# Minibinder design against a YafO family toxin

The target is a type II toxin-antitoxin system YafO family toxin from Pasteurellaceae.

Target sequence: MRITLNADLVHFPHINKIAQGLAIFEMSGQQVYPEFLGHYGDLNNSSAARDSQLRKLHIALSKTDFELRTWQNCRGFNRTCDNFLIYVKHYMYDDYFQILDIVTPDAHKNIDKFIAVLVEKAEAFYQLNREQLDKLPFYSCKLKLLDEHLHLDKK

Starting binder sequence: SIDLDSERDNELVVKAIVAMREFEKEGGDPADLVQFVMDFIRSRGAPISRETAEELIEIVEKLL

Computed backbone of the complex, before any changes:
Amino acid sequence: MRITLNADLVHFPHINKIAQGLAIFEMSGQQVYPEFLGHYGDLNNSSAARDSQLRKLHIALSKTDFELRTWQNCRGFNRTCDNFLIYVKHYMYDDYFQILDIVTPDAHKNIDKFIAVLVEKAEAFYQLNREQLDKLPFYSCKLKLLDEHLHLDKK
Amino acid sequence: SIDLDSERDNELVVKAIVAMREFEKEGGDPADLVQFVMDFIRSRGAPISRETAEELIEIVEKLL
Repeated sequence: MRITLNADLVHFPHINKIAQGLAIFEMSGQQVYPEFLGHYGDLNNSSAARDSQLRKLHIALSKTDFELRTWQNCRGFNRTCDNFLIYVKHYMYDDYFQILDIVTPDAHKNIDKFIAVLVEKAEAFYQLNREQLDKLPFYSCKLKLLDEHLHLDKK
Repeated sequence: SIDLDSERDNELVVKAIVAMREFEKEGGDPADLVQFVMDFIRSRGAPISRETAEELIEIVEKLL
């Protein structure tokens, strides 16, 4: 399984850990949640987001996020916060995913502003053939991340 | 032996976690656990030994 990155994310703090944890989640058939991942959901009835098959996970990025009552007292799918990890699975090749964006802070409020750009990024990823996909840098699962707490400096 | 710095071995441990959860859900006899995990992983293309399946189960039990 290969988790690739949109070019805009290469310098995002701890993006390697985020990608490696996403690989655990998806490789397990969405059954195993690293502690920094939570609720899996749809992008709010947007037809464009649905047609592009955008995937969304809640993601804890700071000590404050991990201390939320909705995170600390919950497990897996029931963990909620206001940061989104947006990604796609390639529609033709099962082993290829791409992280498109991390929406933080105030992700619920701000997500609609990014839908058009996220769809564009998803469609660009879908245009890649297997040979092109095989050349992309990627991350695979790393089990030590199951209990990892991300610590992103706030800006 | 299982190397948690190896991509392949990390993937084997994830498969073992899924197998052990399916086994628990089905209420399987504990005596069959090793065989169930081994069969689960082999059916997904990884020809592991019984000794490797036992090691994977031990690793998963420490993670839980």

Every structure and binding outcome below is a computed prediction, and nothing has been measured.

Mutant 1. The predicted interface of Asn10Arg/Glu11Gln/Val13Ala is worse than that of the baseline, which is the starting design. In the binder's first helix, Asn10 normally lies against target Cys141, Lys142 and Leu143 and hydrogen-bonds to the Leu143 backbone, while Glu11 meets target Met27 and Val13 meets target Leu143. The mutant cannot be placed reliably on the target, perhaps because arginine is too long for that hydrogen bond and alanine covers less of the leucine.

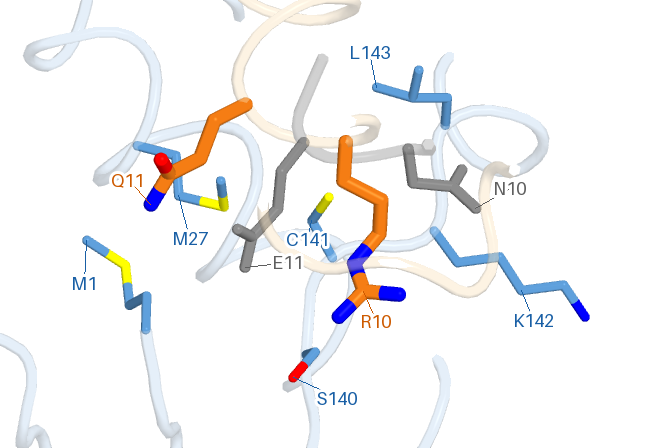
Asn10Arg and Glu11Gln, with old side chains in gray, new ones in orange, and target residues including Met27, Cys141 and Leu143 in blue. Only one of the repeated predictions is pictured each time, with dashes for its possible hydrogen bonds; some don't hold up in repeat predictions, and the text doesn't count them.

Mutant 2. For Glu7Leu/Asn10Tyr, binding is predicted to be far weaker than the baseline's. Leucine cannot make the hydrogen bond from binder Glu7 to target Ser140, and tyrosine puts a bulky ring in place of the small Asn10 amide. Either could explain why no dependable binding mode emerges.

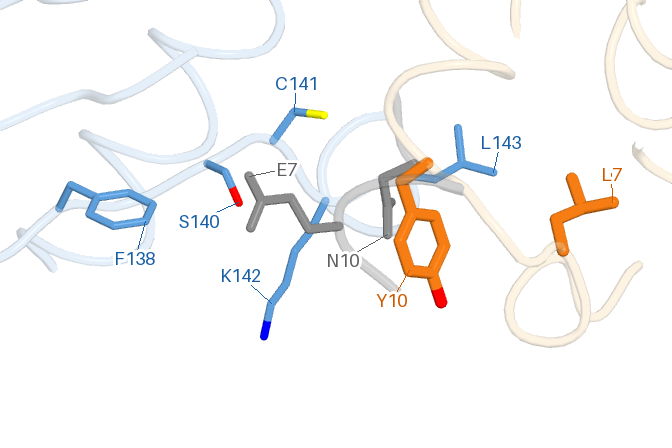
Asn10Tyr and Glu7Leu beside target Ser140, Cys141, Lys142 and Leu143.

Mutant 3. With Glu7Pro/Glu11Gln/Lys15Ile, predicted binding goes down sharply, and the binder's position becomes uncertain. Binder Lys15 only grazes target Met27, so it has little contact to lose. Proline removes the side chain that bonds to target Ser140 and may distort the first helix, while glutamine removes a charge beside Met27.

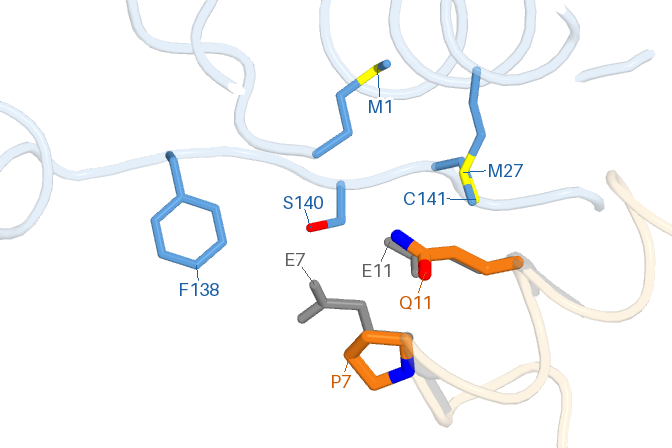
Glu11Gln and Glu7Pro, laid onto the baseline's pose, near target Met1, Met27 and Ser140.

Mutant 4. The modelled interface of Val14Trp/Val18Asn/Arg21Met is far worse than the baseline's. Binder Val14 ordinarily sits among target Met27, Ser28 and Leu143, Val18 rests on target Ser28, and Arg21 hydrogen-bonds to the backbone of target Gln31. The mutant finds no convincing fit. Tryptophan may be too large, asparagine gives up nonpolar surface, and methionine cannot donate the hydrogen bond.

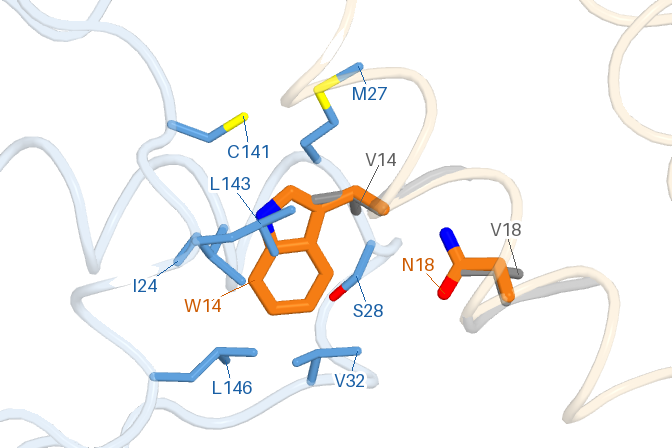
Val14Trp and Val18Asn, overlaid on the baseline's pose, with target Ile24, Met27, Ser28 and Leu143.

Mutant 5. Asn10Glu/Glu11Leu is expected to bind far more weakly than the baseline. Its placement is unresolved, but glutamate is longer than binder Asn10 and lacks its donor group, which could cost the bond to the target's Leu143 backbone. Leucine might suit target Met27, yet it does not rescue this pair.

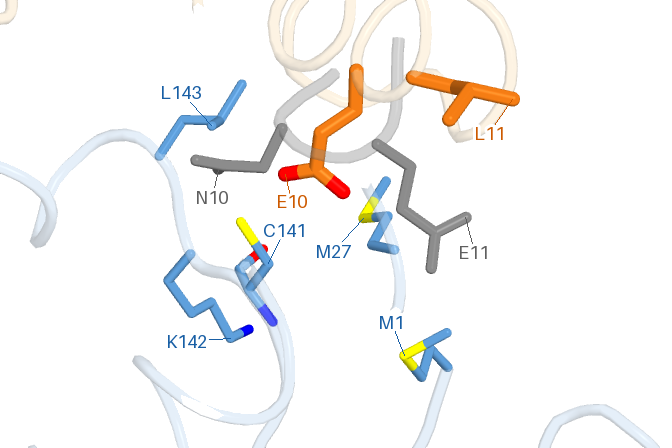
Asn10Glu and Glu11Leu near target Met27, Cys141, Lys142 and Leu143.

Mutant 6. With Arg21Glu/Val34Pro, predicted binding goes down, and no clear docking remains. Glutamate cannot replace binder Arg21 as a donor to the target's Gln31 backbone. Binder Val34 has no lasting target contact, but a proline there could disrupt the second helix.

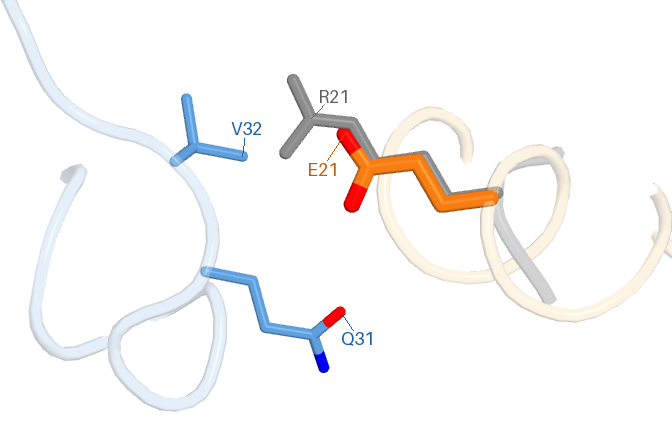
Arg21Glu beside target Gln31 and Val32.

Mutant 7. The computed interface of Val18Gln/Leu63Lys is worse than the baseline's. Both changes make a nonpolar binder residue polar: Val18 lies on target Ser28, while Leu63, in the third helix, has no regular target partner. The complex is too uncertain to show which loss matters.

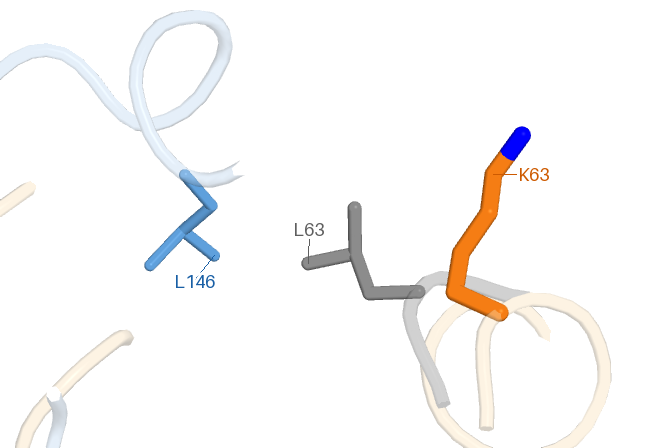
Leu63Lys, superimposed on the baseline's pose, near target Leu146.

Mutant 8. For Val14Ile/Glu22Gly, predicted binding is on par with the baseline's. Binder Ile14 keeps the valine's partners and also reaches target Ile24 and Cys141, while position 22 stays out of contact. Binder Asp5 gains a salt bridge to target Lys144, but Asn10 loses touch with target Cys141. These shifts may offset one another, and the changes are not kept.

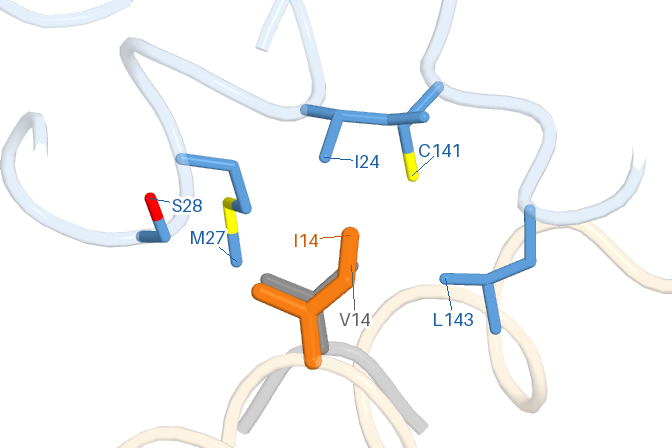
Val14Ile among target Ile24, Met27, Ser28, Cys141 and Leu143.

Mutant 9. With Lys62Arg, predicted binding stays put. The change preserves a positive charge in the binder's third helix, where neither side chain engages the target. The starting design remains the baseline.

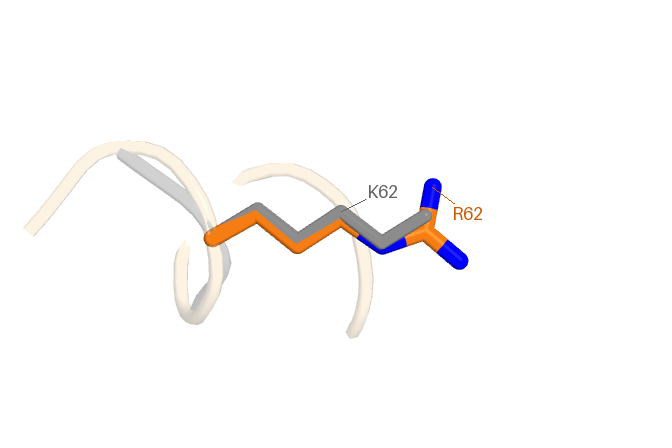
Lys62Arg, with no target residue close enough to draw.

Mutant 10. The predicted interface of Ser43Glu/Leu63Tyr is better than the baseline's, and both changes are carried forward. These positions, in the binder's second and third helices, have no persistent target contact before or after. Elsewhere, binder Glu11 gains contact with target Cys141, and Asn10 stops packing against target Leu143 but keeps its hydrogen bond. The benefit may be indirect and cannot be assigned to either change.

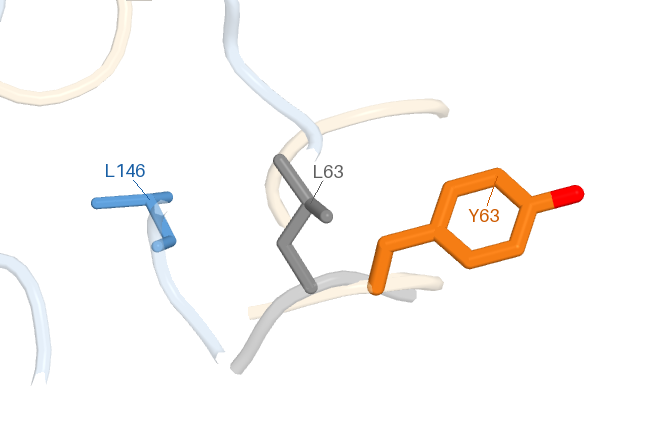
Leu63Tyr near target Leu146.

Mutant 11. Asn10Ile/Glu11Phe is predicted to bind far more weakly than the new baseline. In that baseline, binder Asn10 and Glu11 hydrogen-bond to the target backbone at Leu143 and Met1, respectively. Neither hydrophobic replacement can do so, which may be why the mutant has no well-defined position on the target.

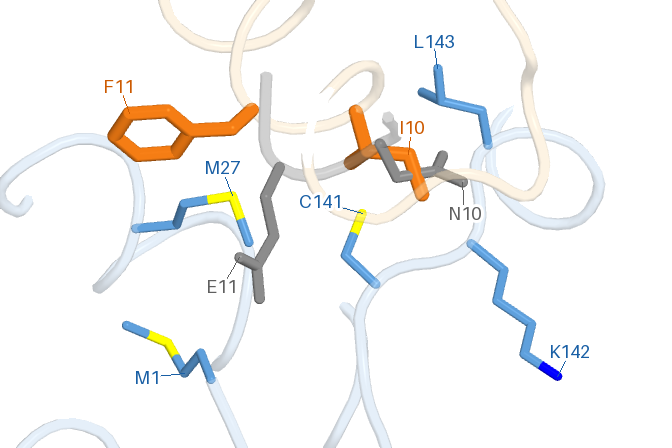
Asn10Ile and Glu11Phe with target Met1, Met27, Cys141 and Leu143.

Mutant 12. With Glu11Pro/Arg21Ala, modelled binding drops steeply, leaving no trustworthy complex. The changes remove the binder side chains that bond to the target backbone at Met1 and Gln31. Proline probably also strains the first helix, which carries the interface.

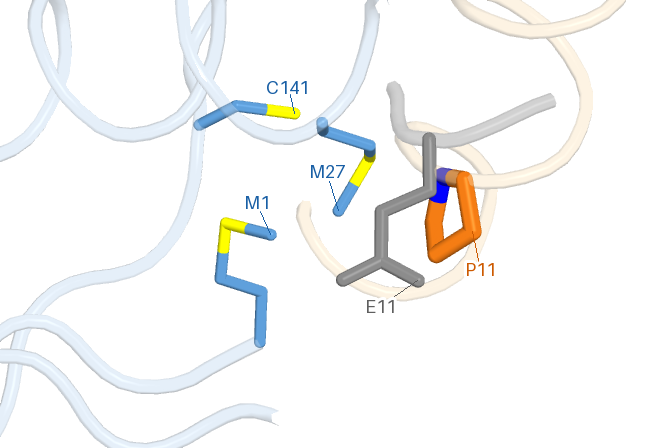
Glu11Pro beside target Met1, Met27 and Cys141.

Mutant 13. The computed interface of Val18Leu is far worse than the baseline's. This change alone is enough to leave the docking in doubt. Binder Val18 rests against the small Ser28 on a target helix, and since leucine is also nonpolar, the likely problem is its greater reach or different shape.

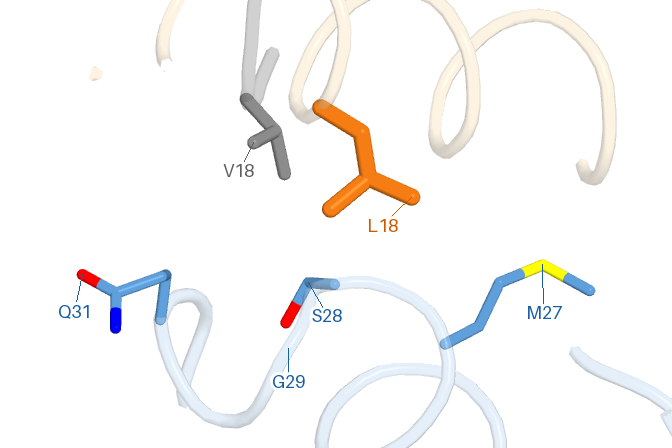
Val18Leu near target Met27, Ser28, Gly29 and Gln31.

Mutant 14. For Leu64Gln, predicted binding is stronger than the baseline's, and this mutant becomes the baseline. The binder's last residue holds no stable target contact in either form, though binder Val14 now reaches target Ile24. A polar residue may suit the chain end better, but the contacts offer no direct explanation.

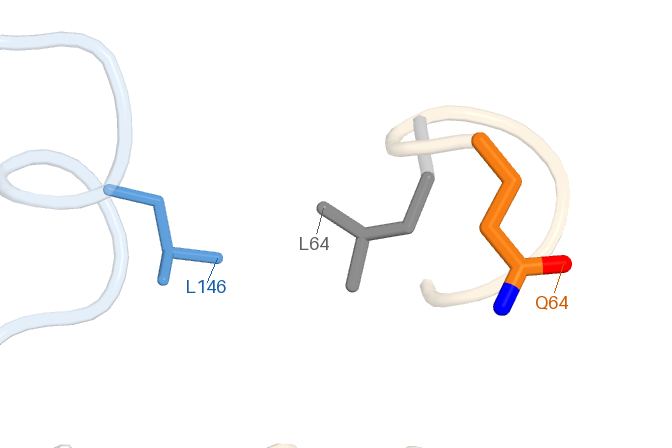
Leu64Gln near target Leu146.

Mutant 15. With Thr52Ile/Lys62Arg, predicted binding goes up, and both changes are kept. Neither third-helix position engages the target, but binder Tyr63 now settles against target Leu146. Lys62Arg alone is neutral on the starting design, which points tentatively to Thr52Ile or the combination, perhaps through a shift of that helix.

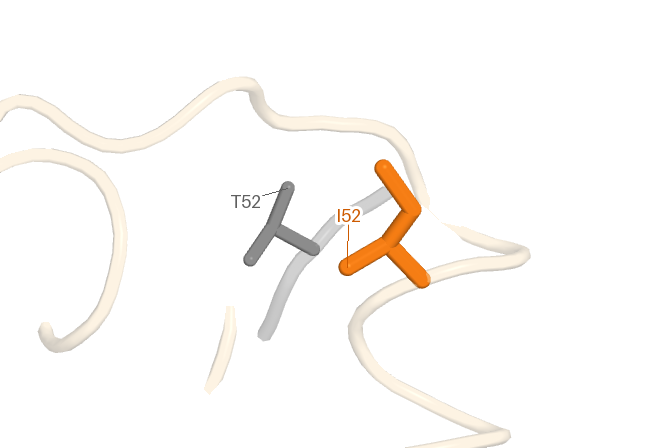
Thr52Ile, with no target residue within drawing range.

Mutant 16. The modelled interface of Lys15Arg/Phe23His is worse than the baseline's. Binder Lys15 by now lies against target Met27, and arginine does the same, while position 23 stays off the target. Binder Val18 loses a contact it has acquired with target Gln31. Replacing phenylalanine with the more polar histidine might loosen the binder's own packing, but the two changes are not tested separately.

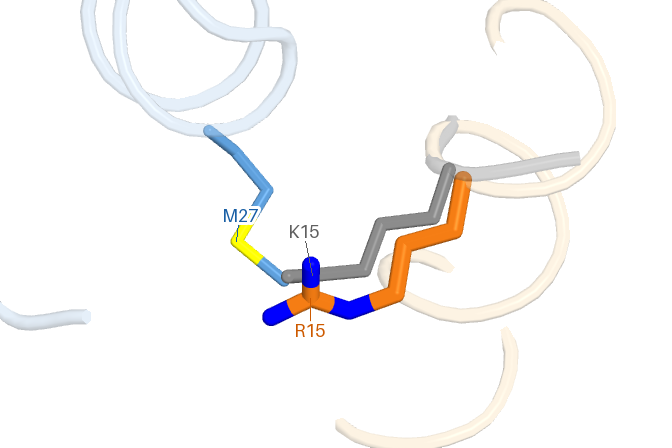
Lys15Arg beside target Met27.

Mutant 17. Ile48Val is expected to bind about as well as the baseline. It trims one carbon from a binder loop residue that lacks a consistent target partner either way, and it is not adopted here.

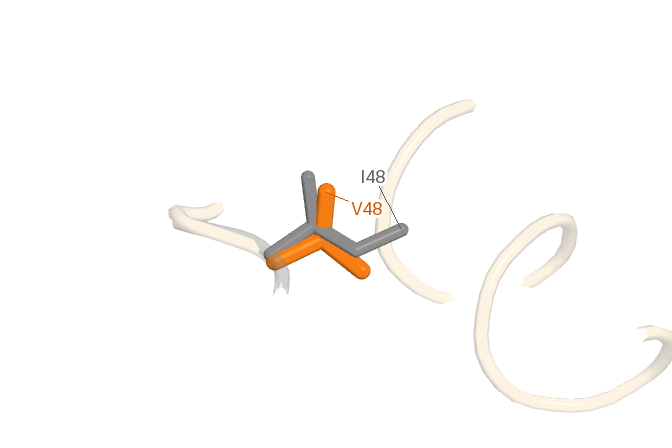
Ile48Val, with no target residue near enough to show.

Mutant 18. With Glu7Val/Ile48Val/Glu58Arg, predicted binding goes up, and all three changes are kept. Binder Val7 still touches target Ser140 but gives up the glutamate's hydrogen bond, so that bond appears dispensable. Binder positions 48 and 58 remain outside the interface. Since Ile48Val alone is neutral, Glu7Val or Glu58Arg probably contributes. Both make the binder less negative, though the contacts do not explain the gain.

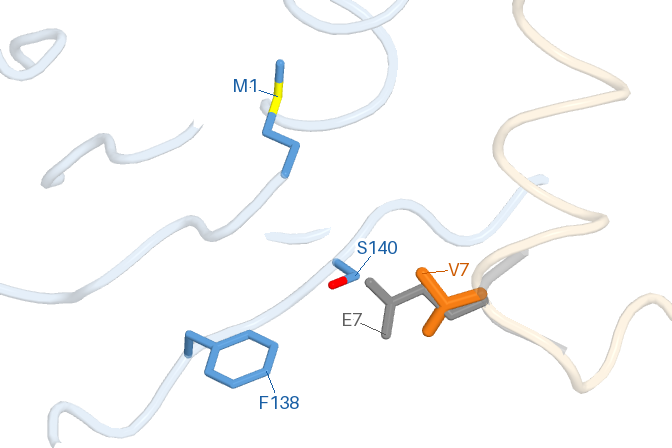
Glu7Val with target Met1, Phe138 and Ser140.

The best design overall is mutant 18, which is predicted to bind far better than the start and has a confidently modelled interface. It carries Glu7Val/Ser43Glu/Ile48Val/Thr52Ile/Glu58Arg/Lys62Arg/Leu63Tyr/Leu64Gln.

Final binder sequence: SIDLDSVRDNELVVKAIVAMREFEKEGGDPADLVQFVMDFIRERGAPVSREIAEELIRIVERYQ

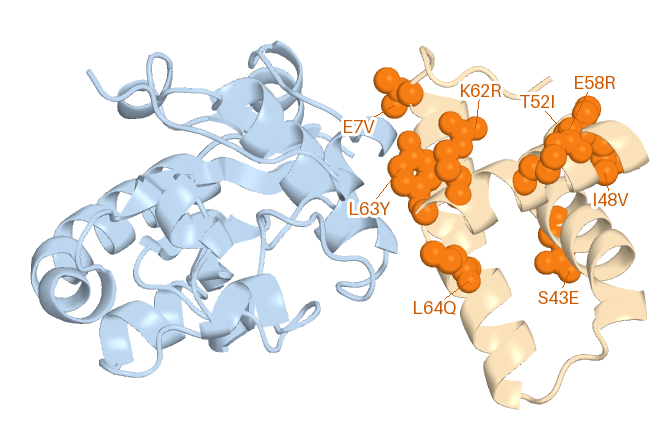
The whole final complex, with the target in pale blue, the binder in pale orange and side chains that differ from the start as orange spheres.

Against this target, the predictions favor a binder whose first helix offers polar side chains to the target backbone: Asn10 to target Leu143, Glu11 to target Met1 and Arg21 to target Gln31. Every mutant that replaces one of these fares worse, although always alongside other changes.

Between those anchors, the predictions favor compact, branched nonpolar residues. Binder Val13 covers target Leu143, Val14 meets target Ile24, Met27 and Ser28, Ile17 meets target Val32, and Val18 fits against target Ser28 and Gln31. Isoleucine appears tolerated at position 14, whereas even leucine is strongly disfavored at 18. Around this core, binder Leu4, Val7 and Lys15 rest on target Leu143, Ser140 and Met27, respectively, and the aromatic binder Tyr63 covers target Leu143 and Leu146.

The predictions disfavor combinations that put proline in the binder's helices, tryptophan at position 14 or a polar residue at 18. Every predicted gain leaves the central contact residues intact and changes only the edge of the interface or positions outside it.